# Binding a greasy helical patch edged with charge on a VRR-NUC domain protein

The target is VRR-NUC domain-containing protein, and the sequence shown may be only one domain of it. The site poses a mixed chemical problem. Its helices present a mostly apolar surface that rewards close packing, but acidic and basic side chains lie beside it, and a loop with a tryptophan borders it. A binder must bury greasy surface without stranding charge or crowding the backbone.

The binder was a 91-residue minibinder. Every structure and every binding outcome described here was computed from modelled complexes of the two proteins; none was measured.

Target sequence: MPPRLTDHERRLRTITEAAWQSKVQQLLTVYGWRWFHAPNNRPGRGGYVQNIKAGYPDITAVRGNRTIYAELKTETGKTTEDQDAWLEDLANAGHETYVWRPRDIDDVIAILSSQWKPAKAA

Starting binder sequence: MLSPEERRARKEEAIRAFVRAQADSLGDDAFLRFVRDVEAGRVLKRGLIDLLNEFAEELDASDLVFDEDDFEDYKRALREEADEVERRRRQ

In the starting model, binder Leu26, Ala30 and Arg33 lay against target Ile105, Ile109 and Ala110. Binder Phe34, Asp37 and Val43 met target Tyr31, while binder Leu44, Leu48 and Leu51 covered the stretch around target Val30. Each trial below was compared with the template, meaning the best design up to that point.

## Trial 1: Q22E

Gln22 sat in binder helix 1 and had no steady contact with the target. The mutation to glutamate exchanged a neutral side chain for a negatively charged one. The design ranked better, so Glu22 became part of the template. Glu22 made no steady target contact either, so the contacts do not explain the gain.

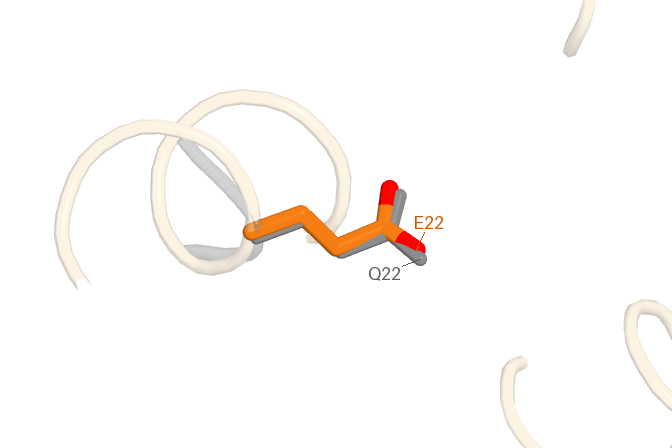
Q22E in close-up, with the old side chain in gray and the new one in orange; target residues are drawn in blue in this series, but none is close enough to appear here. Here and below, any dashes link polar atoms that lie close in one sampled model; the text counts only contacts that most of the models share.

## Trial 2: S25A + L44Y

Ser25, in helix 1, hydrogen-bonded to target Lys23. Leu44, in a loop, packed on target Gly32 and paired backbone to backbone with target Val30. The double mutant ranked far worse, and the template stood. Tyr44 kept both of Leu44's contacts, but Ala25 only grazed Lys23, and binder Leu51 lost its packing on Val30. The missing polar partner for Lys23 may have contributed, though the pair cannot be separated.

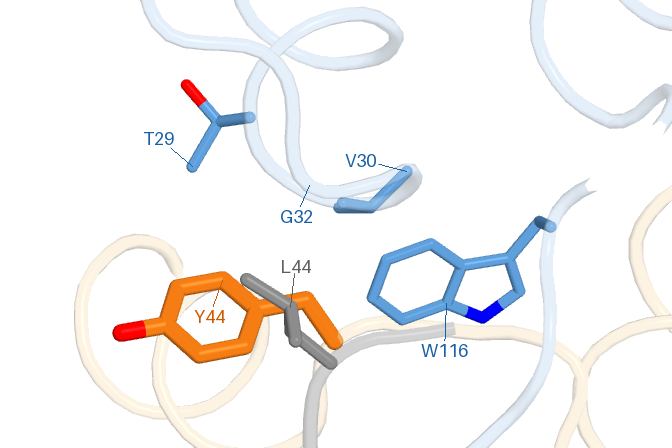
L44Y beside target residues Thr29, Val30, Gly32 and Trp116.

## Trial 3: A30D + R42M

Ala30, in helix 2, packed on target Ile105 and Asp106, and its backbone hydrogen-bonded to Asp106. Arg42, in a loop, came only lightly near target Tyr31 and Ser113. Predicted affinity fell sharply, and the template was kept. The model gave no trustworthy placement for the complex, so no new contacts can be read. A likely factor is the larger, charged side chain at position 30, where a small apolar one had packed closely.

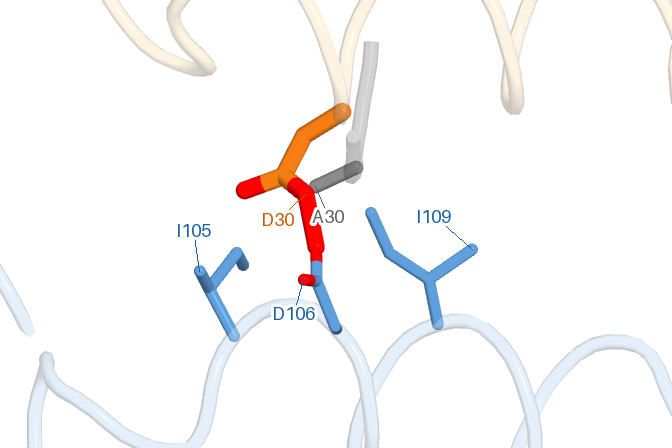
A30D beside target residues Ile105, Asp106 and Ile109.

## Trial 4: D50R

Asp50, in helix 3, had no steady target contact. Arginine reversed its charge and added length. The predicted effect was close to neutral, and the template did not change. Arg50 merely brushed target Thr29, which suggests that this position lay at the margin of the interface.

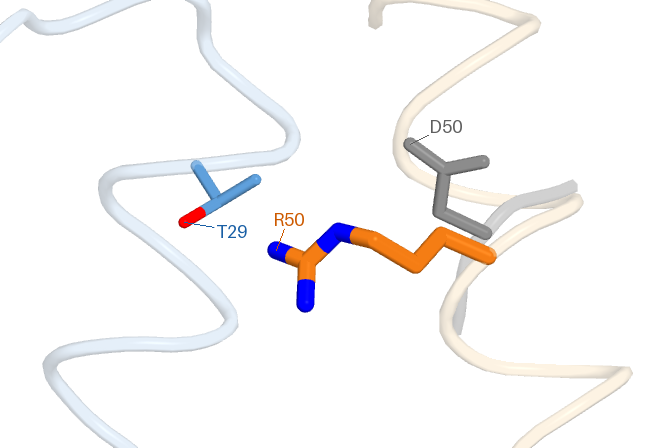
D50R beside target residue Thr29.

## Trial 5: D24P

Asp24, in helix 1, sat loosely near target Arg11. With proline there, the design ranked worse and was not carried forward. Pro24 had no steady target contact. Since the original contact was slight, the cause may lie partly in the binder itself, because proline generally fits poorly within a helix.

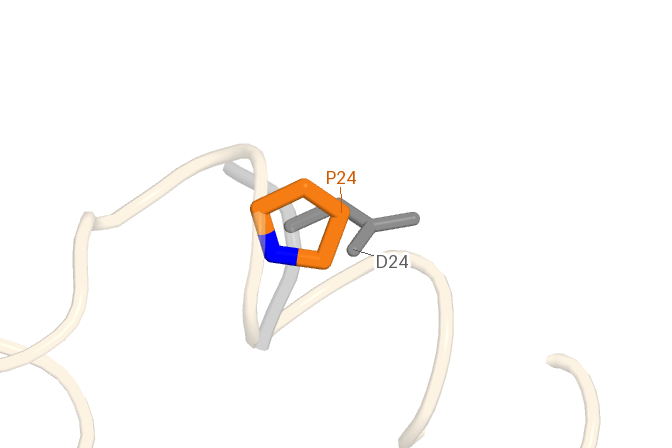
D24P in close-up, with no target residue near enough to be drawn.

## Trial 6: G47L

Gly47, in helix 3, lay lightly against target Thr29 and Val30. Leucine put a bulky apolar side chain in its place. The mutation was predicted to impair binding severely, and the template stayed. The complex could not be placed reliably. Glycine's lack of a side chain probably mattered here, with little room for leucine so near the target.

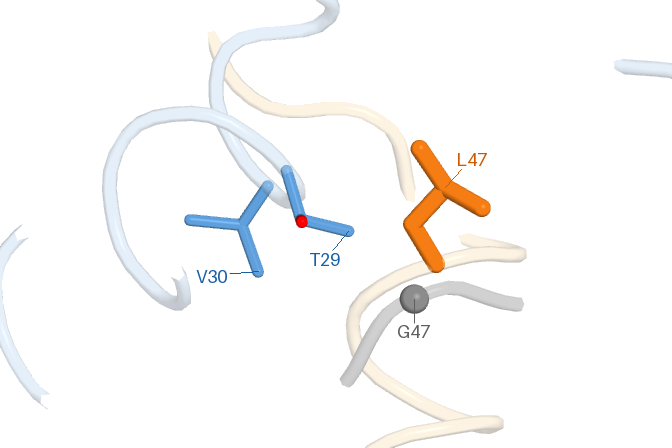
G47L beside target residues Thr29 and Val30.

## Trial 7: A30K + F34Y

Ala30 still packed on target Ile105 and Asp106, with its backbone hydrogen bond to Asp106. One turn along helix 2, Phe34 packed on target Tyr31. This pair ranked far worse than the template, which was retained. Again the model offered no dependable pose. Lysine could in principle attract Asp106, so charge alone is a poor explanation; its bulk at a close-packed position is a likelier one. The share due to Tyr34 is unknown.

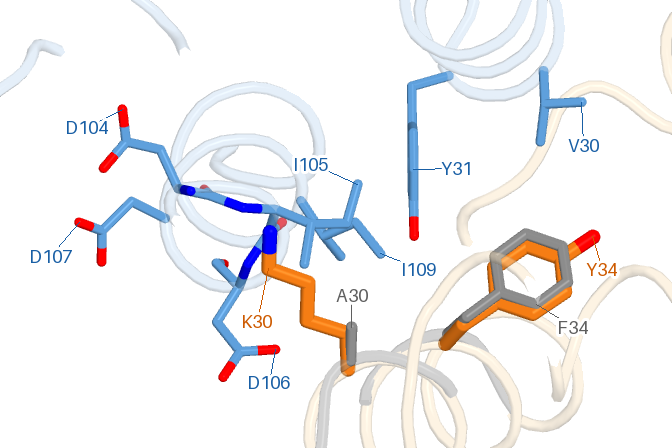
A30K and F34Y, with the variant laid onto the earlier design's pose, beside target residues Val30, Tyr31, Asp104, Ile105, Asp106, Asp107 and Ile109.

## Trial 8: D24T + A30L

Here Asp24, loosely near target Arg11, became threonine, and Ala30, packed on target Ile105 and Asp106, became leucine. The predicted effect was strongly negative, and neither mutation was kept. Thr24 made no steady contact. Leu30 packed on target Lys23, Ile105 and Ile109, but the whole pose shifted. Binder Arg33 gained a hydrogen bond to the backbone of Asp106, while binder Leu26 lost its packing on both isoleucines. Leucine's extra size may have pushed the helices out of register.

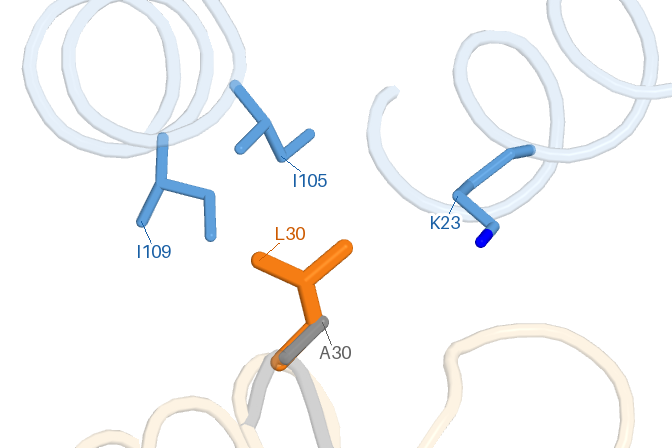
A30L, with the old binder laid onto the new pose, beside target residues Lys23, Ile105 and Ile109.

## Trial 9: L26R

Leu26, in helix 1, packed on target Ile105 and Ile109. Arginine there made the design rank far worse, and the template remained in place. No reliable pose emerged. The probable reason is plain: a positive charge replaced a greasy side chain against an apolar surface.

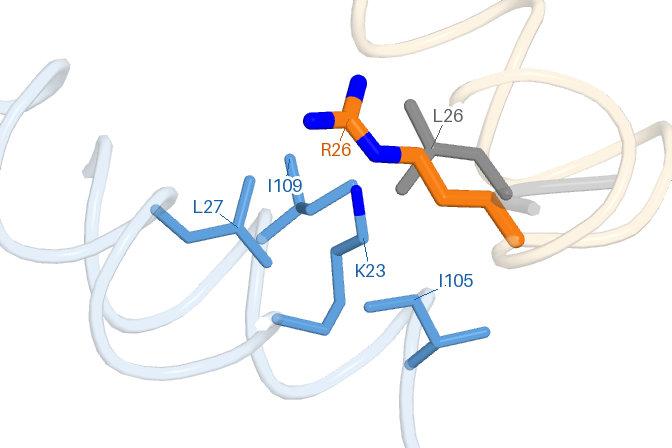
L26R beside target residues Lys23, Leu27, Ile105 and Ile109.

## Trial 10: D29N + V43L

Asp29, in helix 2, sat close to target Asp106, a pairing of like charges. Val43, in a loop, packed on target Val30 and Tyr31. Together the mutations left the predicted ranking about level, and the template was not replaced. Asn29 touched Asp106 only lightly, and Leu43 kept both of valine's contacts. Similar apolar character at position 43 fits the small change, although opposing effects within the pair could have cancelled.

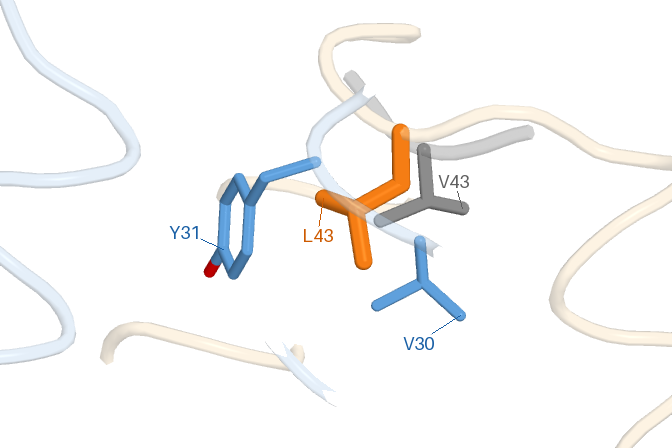
V43L beside target residues Val30 and Tyr31.

## Trial 11: L51A

Leu51, in helix 3, packed on target Gln26 and Val30. Trimmed to alanine, it cost the design heavily: predicted affinity fell far below the template's, which was kept. Ala51 just grazed Gln26 and no longer reached Val30. Lost apolar surface is the natural inference.

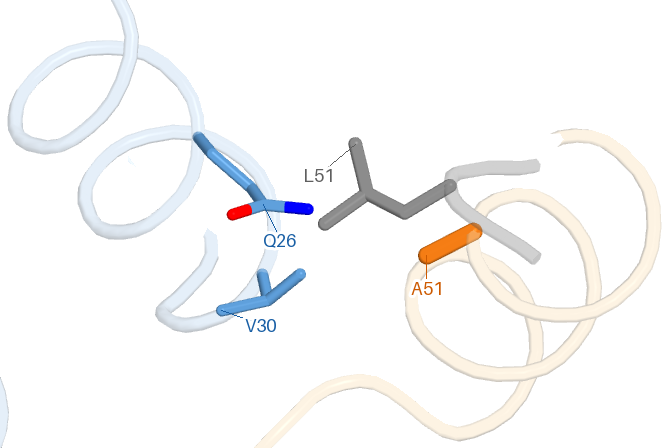
L51A beside target residues Gln26 and Val30.

## Trial 12: L48R + L51T

Leu48 packed on target Val30 from helix 3, alongside Leu51, which covered target Gln26 and Val30. Changing both ranked far worse, so both leucines stayed in the template. The model did not settle on a credible pose. Replacing two greasy side chains with polar ones probably weakened the packing around Val30. Trial 11 had already shown position 51 to be sensitive, so the part played by Arg48 is unclear.

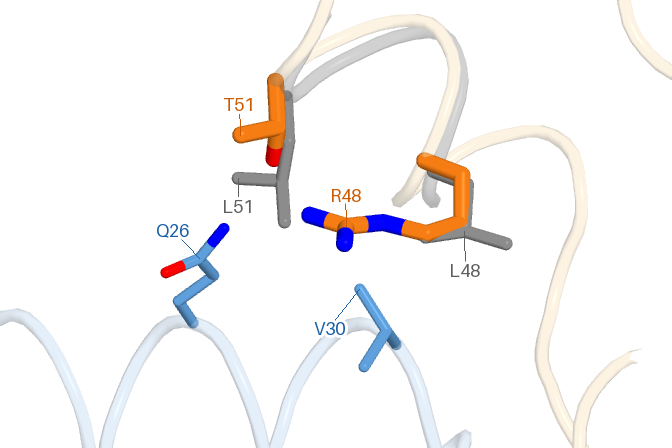
L48R and L51T beside target residues Gln26 and Val30.

## Trial 13: R33L + D37N

Arg33, in helix 2, packed on target Ile109 and Ala110. Asp37, in the same helix, packed on and hydrogen-bonded to target Tyr31. The pair was predicted to impair binding badly, and the template was unchanged. Leu33 kept arginine's packing. Asn37 still packed on Tyr31, but its hydrogen bond now went to target Ser113. Losing arginine's positive charge near acidic Asp106 may have hurt, but the contacts do not settle it.

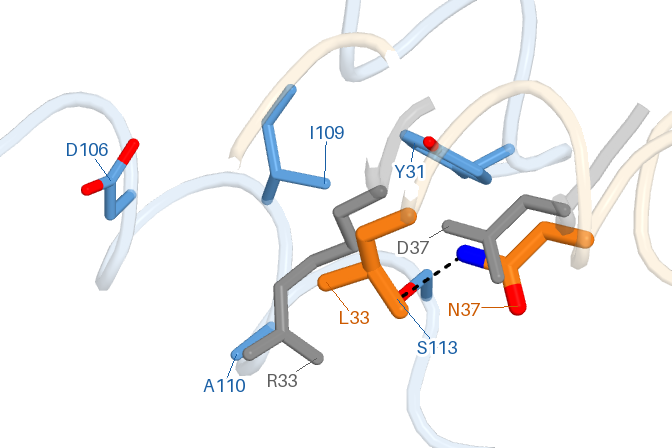
R33L and D37N beside target residues Tyr31, Asp106, Ile109, Ala110 and Ser113.

## Trial 14: A30G + F34N

Ala30 packed on target Ile105 and Asp106, and Phe34 on target Tyr31. Glycine and asparagine removed apolar surface at both positions. The design ranked far below the template and was dropped. No firm pose was available to show new contacts. Loss of that apolar surface is a reasonable suspect, without saying which position mattered more.

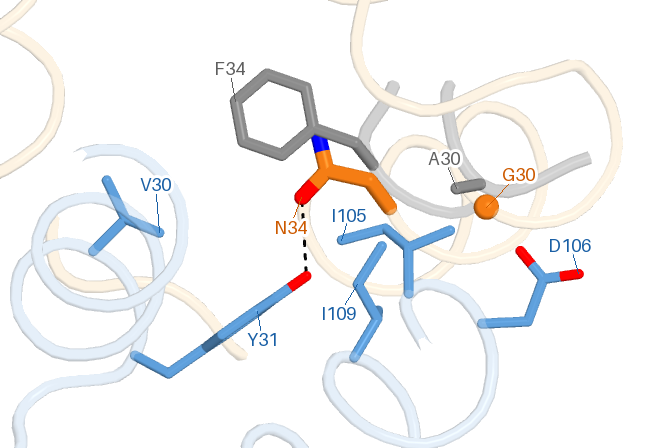
A30G and F34N beside target residues Val30, Tyr31, Ile105, Asp106 and Ile109.

## Trial 15: D37T + D63E

Asp37 packed on and hydrogen-bonded to target Tyr31. Asp63, in a loop, had no steady target contact. The pair was predicted to improve binding, and both mutations entered the template. Thr37 kept the contacts with Tyr31 and also packed on target Ser113; Glu63 remained without a steady contact. Elsewhere, binder Arg33 packed on Asp106, Phe34 on Leu27 and Leu44 on Trp116. The broader contact fits the gain, but neither mutation can claim it alone.

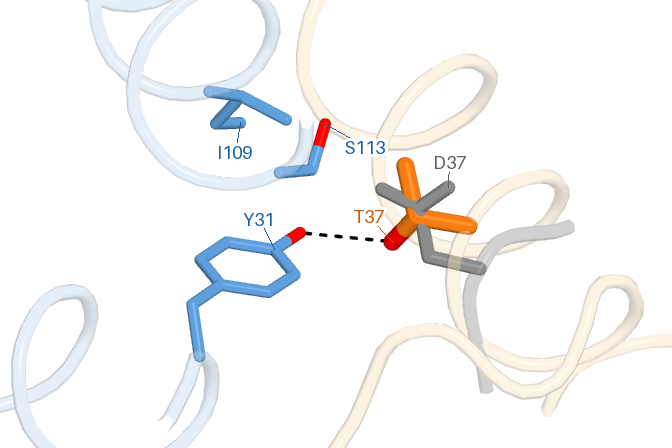
D37T beside target residues Tyr31, Ile109 and Ser113.

## Trial 16: L48T

Leu48 packed on target Val30. Threonine, smaller and more polar, ranked worse, and the template kept its leucine. Thr48 only skimmed Val30. Binder Phe34 and Leu51 picked up contacts with Val30 and Thr29, but Leu26, Ala30 and Arg33 each lost one. Reduced apolar packing probably outweighed the gains.

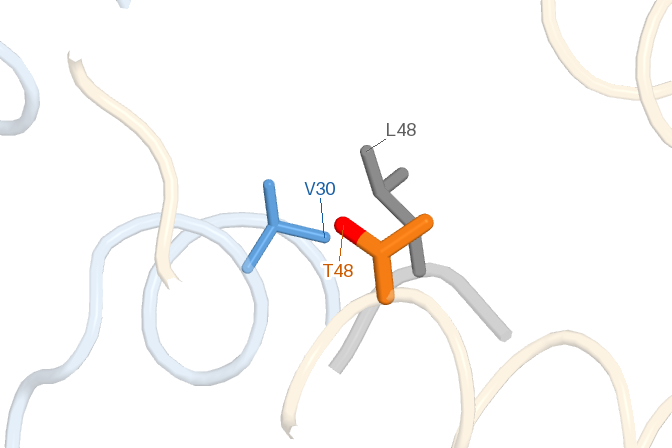
L48T beside target residue Val30.

## Trial 17: T37N + G47P

Thr37 packed on target Tyr31 and Ser113 and hydrogen-bonded to Tyr31. Gly47 lay lightly against target Thr29 and Val30. The double mutant ranked far worse, leaving the template as it was. Asn37 hydrogen-bonded to both Tyr31 and Ser113, and Pro47 packed on Thr29 and Val30. Binder Leu26 lost Lys23, and Phe34 lost Leu27. These modest losses do not fully explain so large a fall.

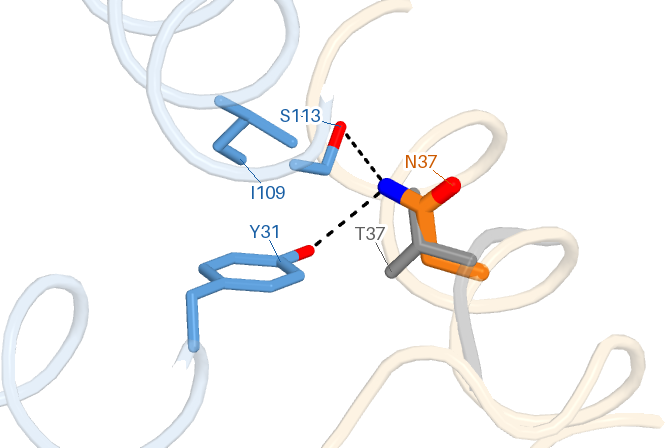
T37N beside target residues Tyr31, Ile109 and Ser113.

## The final design

The best design was the template from trial 15, carrying Q22E + D37T + D63E. It ranked far better than the starting binder.

Final binder sequence: MLSPEERRARKEEAIRAFVRAEADSLGDDAFLRFVRTVEAGRVLKRGLIDLLNEFAEELDASELVFDEDDFEDYKRALREEADEVERRRRQ

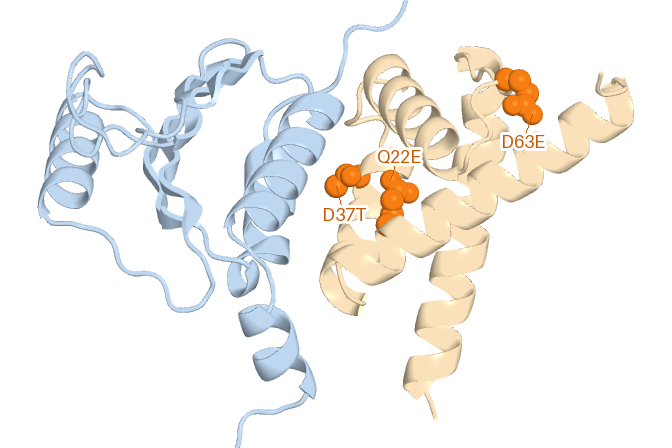
The whole final complex, with the target in pale blue, the binder in pale orange and the side chains that differ from the start shown as orange spheres.

## What this target wants from a binder

The predictions favored large apolar side chains at binder positions 26, 48 and 51, facing target Ile105 and Ile109 on one side and Val30 on the other. Arginine at 26 and alanine at 51 each did great predicted harm alone; threonine at 48 did less.

Position 30 appeared to want alanine: small, yet still apolar. Aspartate, lysine, leucine and glycine all accompanied steep predicted losses, though always with a second mutation. Phe34 was also best kept for its packing on Tyr31, with the same caution.

Glycine suited position 47. Leucine failed there alone, and proline failed alongside T37N. At position 37, threonine appeared in the improved pair and asparagine in two poor ones, so a hydrogen bond to Tyr31 or Ser113 was not sufficient by itself.

Polar contacts at the edges looked worth preserving: Ser25 with Lys23, and Arg33 with Asp106, where the final model showed a salt bridge. Evidence for both came from paired mutations. Position 43 seemed to accept valine or leucine, and position 50 tolerated a reversal of charge. The gain from Q22E showed that a position without target contact can still shift a prediction, for reasons the contacts leave open.

Overall, the predictions favored keeping the greasy core intact, avoiding bulk at positions 30 and 47, and keeping charge out of the apolar center.